Designing a helical minibinder against isochorismate pyruvate lyase

Alanine offers a binder little to hold: a methyl group, with no charge and no side-chain hydrogen bonds. This site on isochorismate pyruvate lyase sets an alanine-rich stretch of helix among acidic and basic residues, so a binder has to cover small nonpolar patches while accommodating the charges around them.

The target sequence: MSDQHRITAPAGSPPAGATDGPARIAELRGAIDGLDQRIIALLAERTRVVQELTAHKTDEATVRSPDRVRQVLDRVHDLASRHGMPPEVAVGTYRSLIDELTRMQLDMLAARRAAASAGEER

The starting binder, with 87 residues: SRSLEERKREYEEKIRELKKQIRQAKIAYRRYKRKYRRARRRGGGGGRREARNARRMMRALRNYIRMLRWLLRRAQREYRRKFLGRR

Predicted structure:
Amino acid sequence: MSDQHRITAPAGSPPAGATDGPARIAELRGAIDGLDQRIIALLAERTRVVQELTAHKTDEATVRSPDRVRQVLDRVHDLASRHGMPPEVAVGTYRSLIDELTRMQLDMLAARRAAASAGEER
Amino acid sequence: SRSLEERKREYEEKIRELKKQIRQAKIAYRRYKRKYRRARRRGGGGGRREARNARRMMRALRNYIRMLRWLLRRAQREYRRKFLGRR
């Protein structure tokens, strides 16, 4: 979707070593599917850790931590570099991940407060 | 340094507390579901805003319940492994 501007014209001929393109593309998509399973499993673990951290927090100020976000993004940049990965892909991914997890944490605080209030009135 | 009996009791209390928290969260969810329905019937700009807020809280509570259930299952598995001789 973000790269749709390339669709208007075909690219030049593929490199000589790519003569069995459709079969190779299918193999690579299969490999990506396998990697996505492992990535989602790790992200699920990370999400659960973040949820447990949030259980120890009492207000929105402790959830919002610009210094911690910067620290995490710097670390991710370094990790990407050490793994030979374009750091921009890793950092961009983690910006979105942190934004969504921060929203989840704020919603979780609100839900916990609502649940506690319901128990007291019962 | 803690006895086996003390650790067992701590886990039992943890499990009991998680079950209580799930019950409370379900009560809150039902209350927001009723708020959502009332807001939808009212309509207008105010009704739509109220419905969006209620739906957001329902989603937050559903996710909170999912997290609590996961913690409960983990605690129950650990309890069986540590105190009942199961893997």

All structures and effects described here come from a prediction model, and no binding was measured.

The binder's first helix lies along the target from Ala114 to Arg122. Its second helix covers the target from Asp107 to Arg112 and also reaches Arg48, Gln51 and Glu52. Each mutant is built on, and compared with, the best design so far, called the parent.

For the A28V, A60P and M67F mutant, the predicted strength of binding shrinks. The binder's Val28 extends its contact from target Ala114 to Ala115 and Ala118, while Pro60 and Phe67 keep their predecessors' partners. However, binder Gln24 loses Ala115, and Arg31 loses both Ala118 and its salt bridge to Glu121. Valine may crowd its neighbours off the target, or proline may distort the second helix.

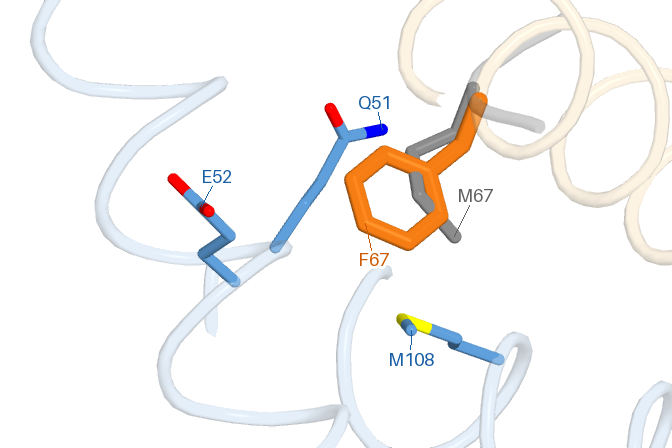
M67F beside target Gln51, Glu52 and Met108, with the old side chain gray, the new one orange and the target's residues blue. These views use one predicted model apiece and draw its polar contacts as dashes; only those that persist from model to model count as bonds in the text.

As for K14E with M67I, the binder ends up binding better in the model. Position 14 has no steady target contact with either side chain, and Ile67 keeps target Gln51 but gives up Met108. The contacts do not explain the gain. Both edits go forward into the new parent.

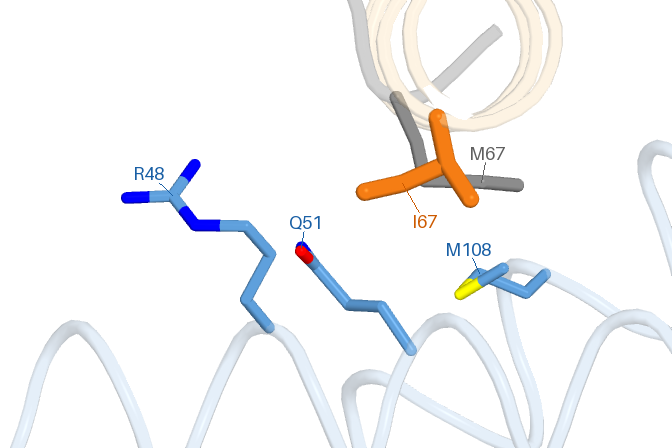
M67I with target Arg48, Gln51 and Met108.

The pair M57P and A60E is expected to weaken the complex greatly. The model no longer places the binder reliably. In the parent, binder Met57 rests on target Ala110 and Ala60 on Asp107. Proline removes a backbone hydrogen-bond donor from the helix, and glutamate brings acid toward acid; either could be responsible.

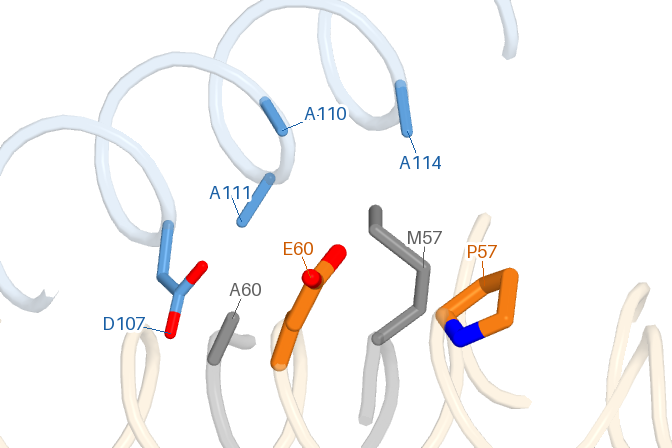
A60E and M57P with target Asp107, Ala110, Ala111 and Ala114.

When M57A and I67M are introduced, the predicted complex is far weaker. No dependable binding mode remains. Methionine at 67, facing target Gln51, was tolerated in the starting design, so suspicion falls on position 57, where alanine probably cannot reach target Ala110.

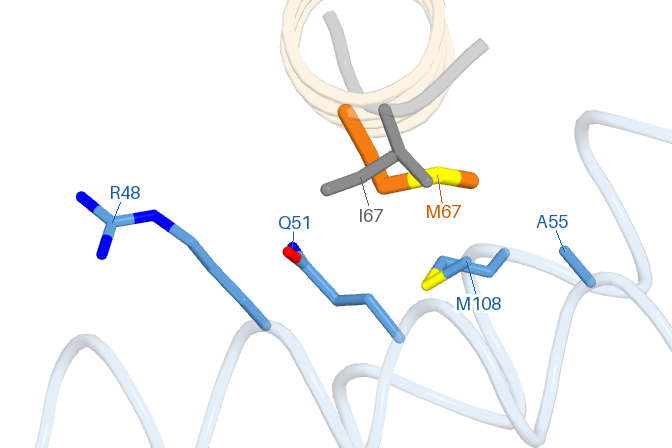
I67M with target Arg48, Gln51, Ala55 and Met108.

The computed outcome of A25K with R31I is a large loss of engagement. The binder's placement becomes uncertain. Its Arg31 had lain against target Ala118 and paired with Glu121, a charge interaction isoleucine cannot make. Ala25 only grazed target Ala115, but lysine may need more room than that spot affords.

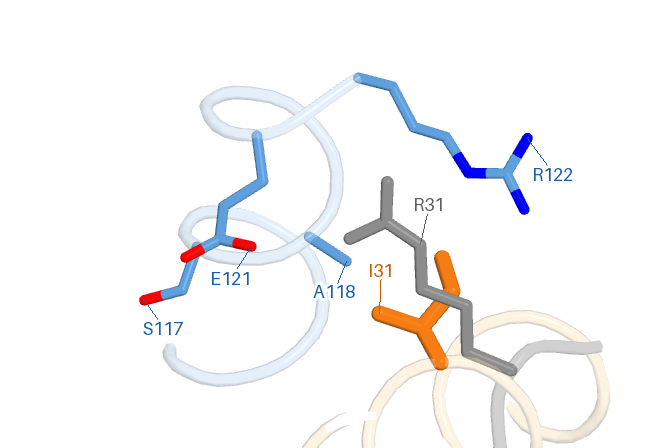
R31I with target Ser117, Ala118, Glu121 and Arg122.

For the Q24N, L61Y and L71F mutant, modelled binding strength falls sharply. There is no trustworthy complex to inspect. Asparagine shortens the side chain that covered target Ala115 and Gly119, while aromatic rings replace the leucines on target Ala111 and Glu52. Lost reach and excess bulk are both plausible causes.

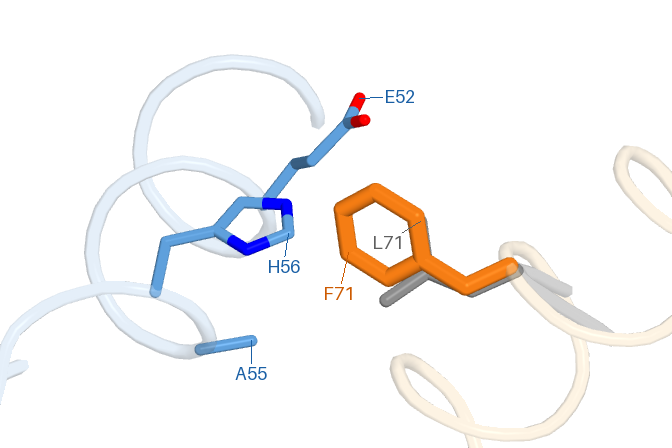
L71F laid onto the parent's pose, with target Glu52, Ala55 and His56.

As for Q24L, R56H and Y64D, the binder is predicted to bind much worse. It finds no convincing position on the target. In the parent, binder Gln24 covers Ala115 and Gly119, Arg56 forms a salt bridge with Asp107, and Tyr64 lies over Ala111 and Arg112. Histidine is a poor substitute in that bridge, and aspartate lacks tyrosine's broad packing surface, though the blame cannot be divided.

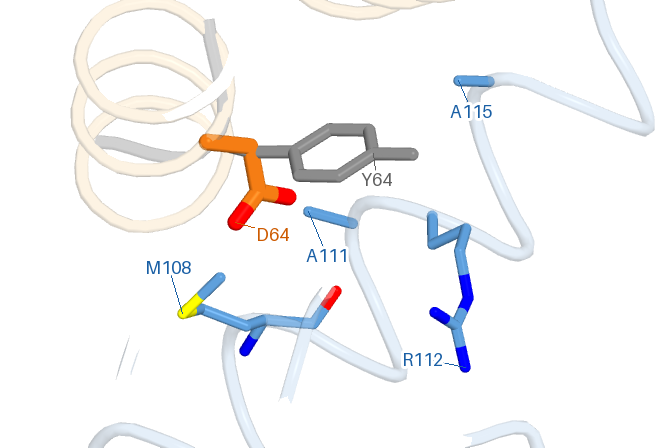
Y64D laid onto the parent's pose, with target Met108, Ala111, Arg112 and Ala115.

Together, I27R, R31Q and A60K are expected to strengthen the complex. Binder Lys60 keeps alanine's contact with target Asp107 and adds a salt bridge, while Arg56 gives up its own bridge to that residue. Arg27 and Gln31 both still touch target Ala118, although the Glu121 bridge is gone, and binder Tyr64 and Ile67 gain target Met108. Lysine may seat the second helix better, but its contribution is not isolated. All three edits pass into the new parent.

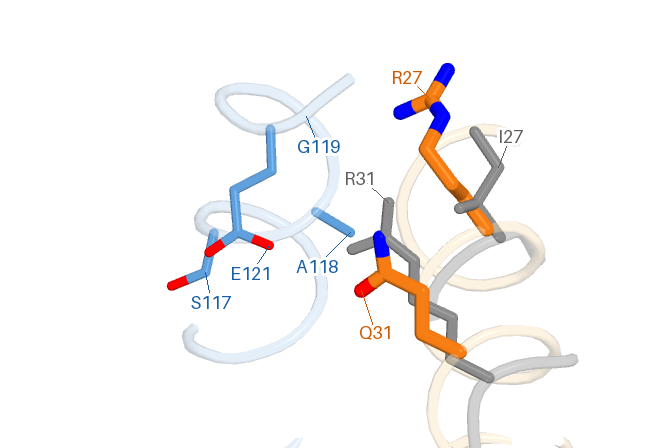
R31Q and I27R with target Ser117, Ala118, Gly119 and Glu121.

When K60E and W70Y are introduced, the modelled complex is much weaker. Binder Glu60 still touches target Asp107, but like charges now sit where the salt bridge was. Tyr70 keeps tryptophan's contact with target Arg48, while binder Gln31 loses Ala118. Repulsion is the likeliest explanation, consistent with the earlier Glu60 mutant, though the smaller ring at 70 may contribute.

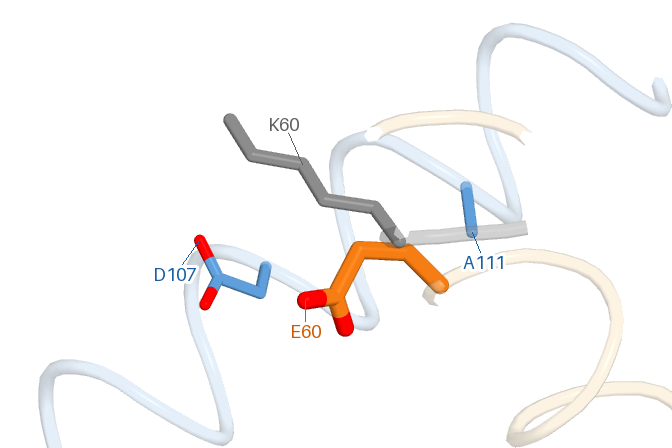
K60E with target Asp107 and Ala111.

The predicted outcome of Q21W with R27M is essentially no change. Binder Trp21 reaches target Ala55, where glutamine had no steady partner, and Met27 adds Arg122 to its contact with Ala118. The extra packing brings no net benefit, and the parent stays.

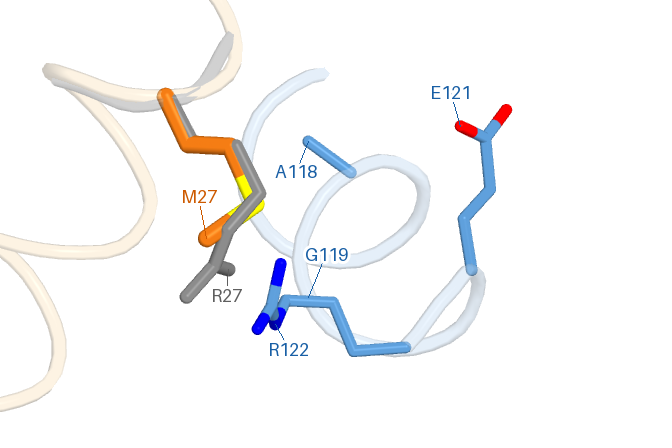
R27M with target Ala118, Gly119, Glu121 and Arg122.

For the K60I, I67M and R74K mutant, the computed strength of binding drops. Binder Ile60 touches target Asp107 and Ala111 but cannot form a salt bridge. Met67 retains Gln51 and Met108, and Lys74 preserves the bridge to Glu52. The missing charge at 60 is the clearest difference, suggesting that added nonpolar contact does not replace it.

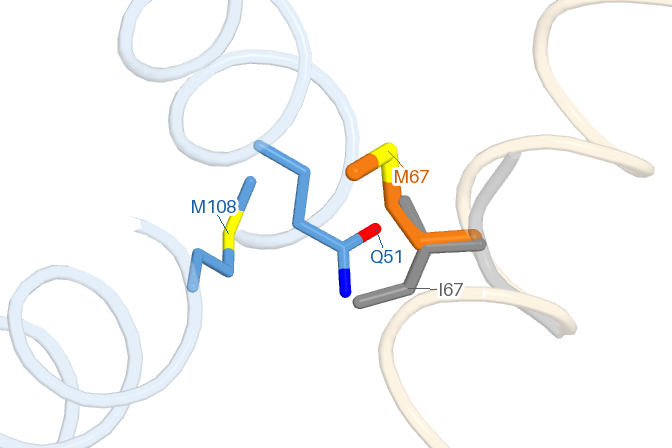
I67M with target Gln51 and Met108.

As for E14A with Q21E, the binder is predicted to bind about as well as before. Alanine drops binder Glu14's faint contact with target His56, and Glu21 just brushes target Arg112 and Ala115. Both positions seem peripheral here, and neither edit is kept.

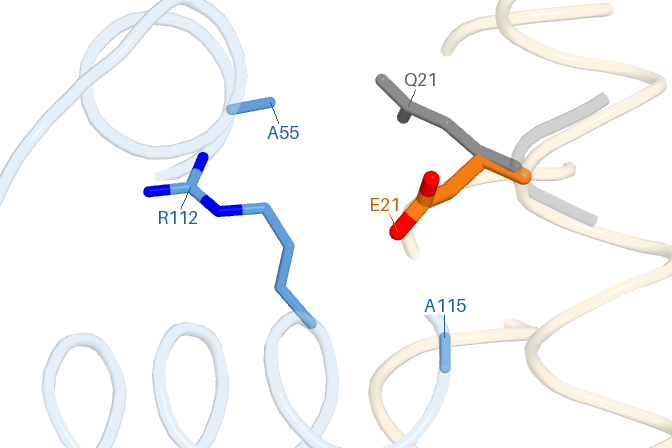
Q21E with target Ala55, Arg112 and Ala115.

The combination of Q24E, A28V and L71Q is expected to weaken the complex severely. The docking is no longer reliable. Glutamate puts a charge where binder Gln24 met target Ala115 and Gly119, valine adds bulk against Ala114, and glutamine replaces the nonpolar side chain on Glu52. Val28 has now appeared in two losing mutants, but never alone.

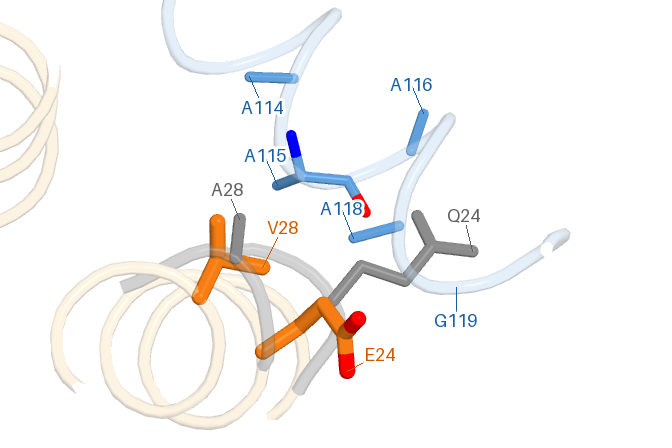
Q24E and A28V with target Ala114, Ala115, Ala116, Ala118 and Gly119.

When Q31T and Y64E are introduced, the predicted complex is far weaker. The model cannot settle on an arrangement. Threonine may be too short to replace binder Gln31 on target Ala118, and glutamate removes the ring spanning target Met108, Ala111 and Arg112. As with aspartate earlier, the chance of pairing with Arg112 does not rescue the mutant.

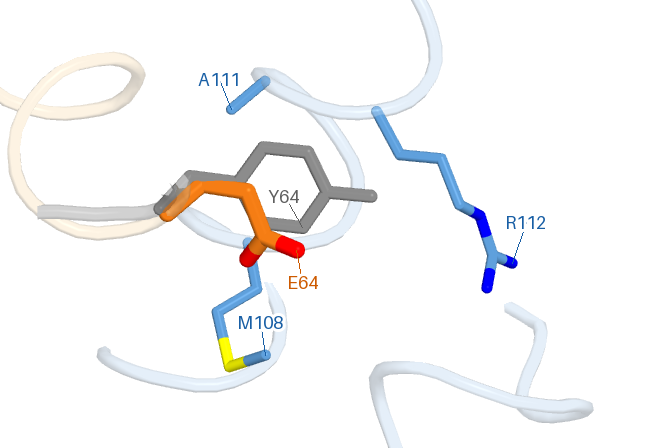
Y64E laid onto the parent's pose, with target Met108, Ala111 and Arg112.

The modelled outcome of A25R with R27A is a steep loss of engagement. Again the binder has no well-defined position. Alanine at 27 probably falls short of target Ala118, which isoleucine, arginine and methionine all reach. Arginine at 25 may be crowded beside target Ala115 or repelled by nearby target arginines.

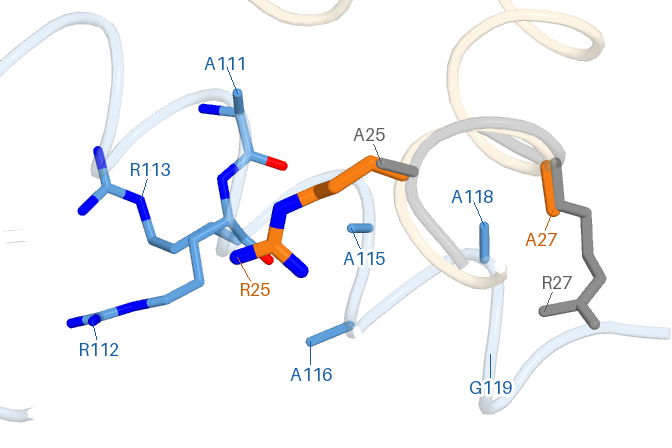
R27A and A25R laid onto the parent's pose, with target Arg112, Arg113, Ala115 and Ala118.

For the A25N, L68Y and R74K mutant, predicted binding strength shrinks drastically. No credible complex emerges. Binder Ala25 had only skimmed target Ala115, and Leu68 had no steady target partner, so lost contacts explain little. Lys74 has already proved able to pair with target Glu52 in the model, which points tentatively to added bulk at 25 or 68.

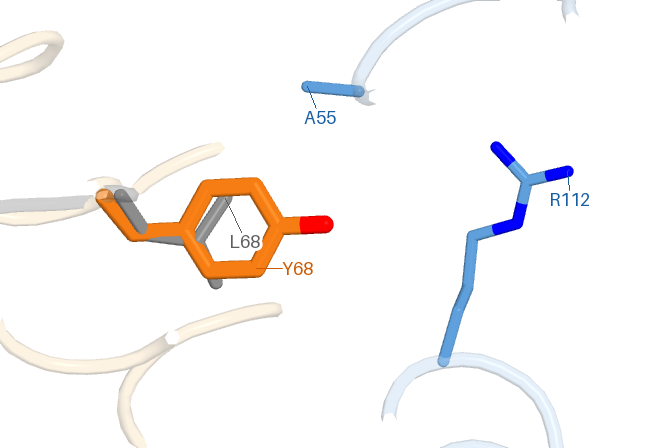
L68Y laid onto the parent's pose, with target Ala55 and Arg112.

As for L71I with R74K, the binder ends up binding better in the prediction. Binder Ile71 rests against target Glu52 as leucine did, and Lys74 keeps the salt bridge to it. The new contact lies elsewhere: a hydrogen bond from binder Glu14 to target His56. These conservative edits may adjust the fit enough to permit it, and both are kept.

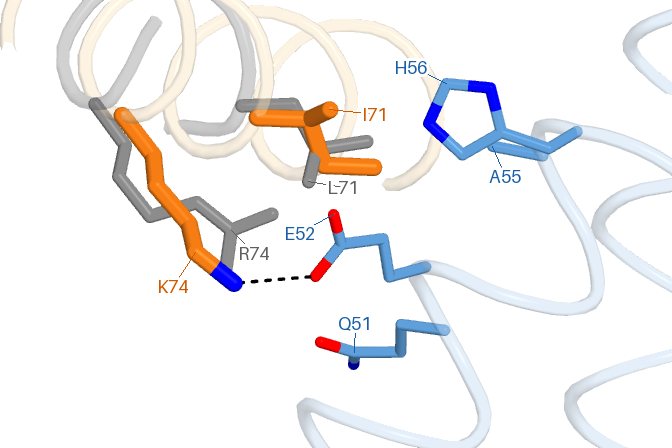
L71I and R74K with target Gln51, Glu52, Ala55 and His56.

This mutant is the best design overall, carrying K14E, I27R, R31Q, A60K, M67I, L71I and R74K. It is predicted to bind far better than the start, with a confidently modelled interface.

The final sequence: SRSLEERKREYEEEIRELKKQIRQAKRAYRQYKRKYRRARRRGGGGGRREARNARRMMRKLRNYIRILRWILRKAQREYRRKFLGRR

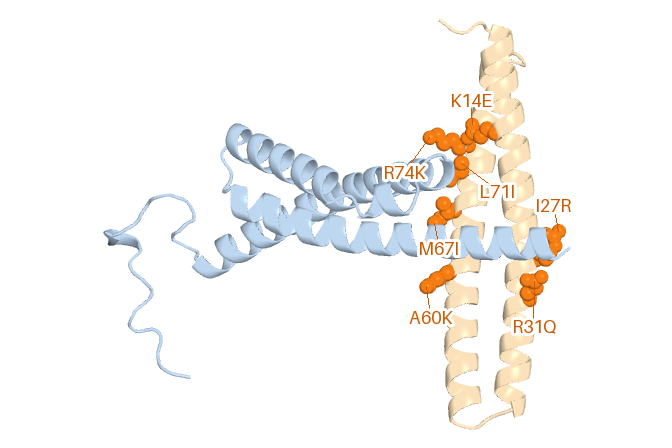
The whole final complex, with the target pale blue, the binder pale orange and side chains that differ from the start as orange spheres.

The predictions favor a binder that meets the target's acids with positive charge: lysine at 60 for Asp107, and lysine or arginine at 74 for Glu52. Across the middle of the site they favor substantial nonpolar or aromatic side chains, with binder Met57 on Ala110, Leu61 on Ala111, and Tyr64 across Met108, Ala111 and Arg112. Binder Ile67 on Gln51 and Met108, Trp70 on Arg48 and Ile71 on Glu52 complete the second helix.

On the first helix, the favored pattern is glutamine at 24 over target Ala115 and Gly119, alanine at 25 and 28, and side chains at 27 and 31 long enough to reach target Ala118. Binder Glu14 can add a hydrogen bond to target His56. The predictions argue against acids at 60 or 64, proline within the second helix, shortening 27 or 57, and extra bulk at 25 or 28. Because every mutant combines edits, these preferences are inferences about individual positions.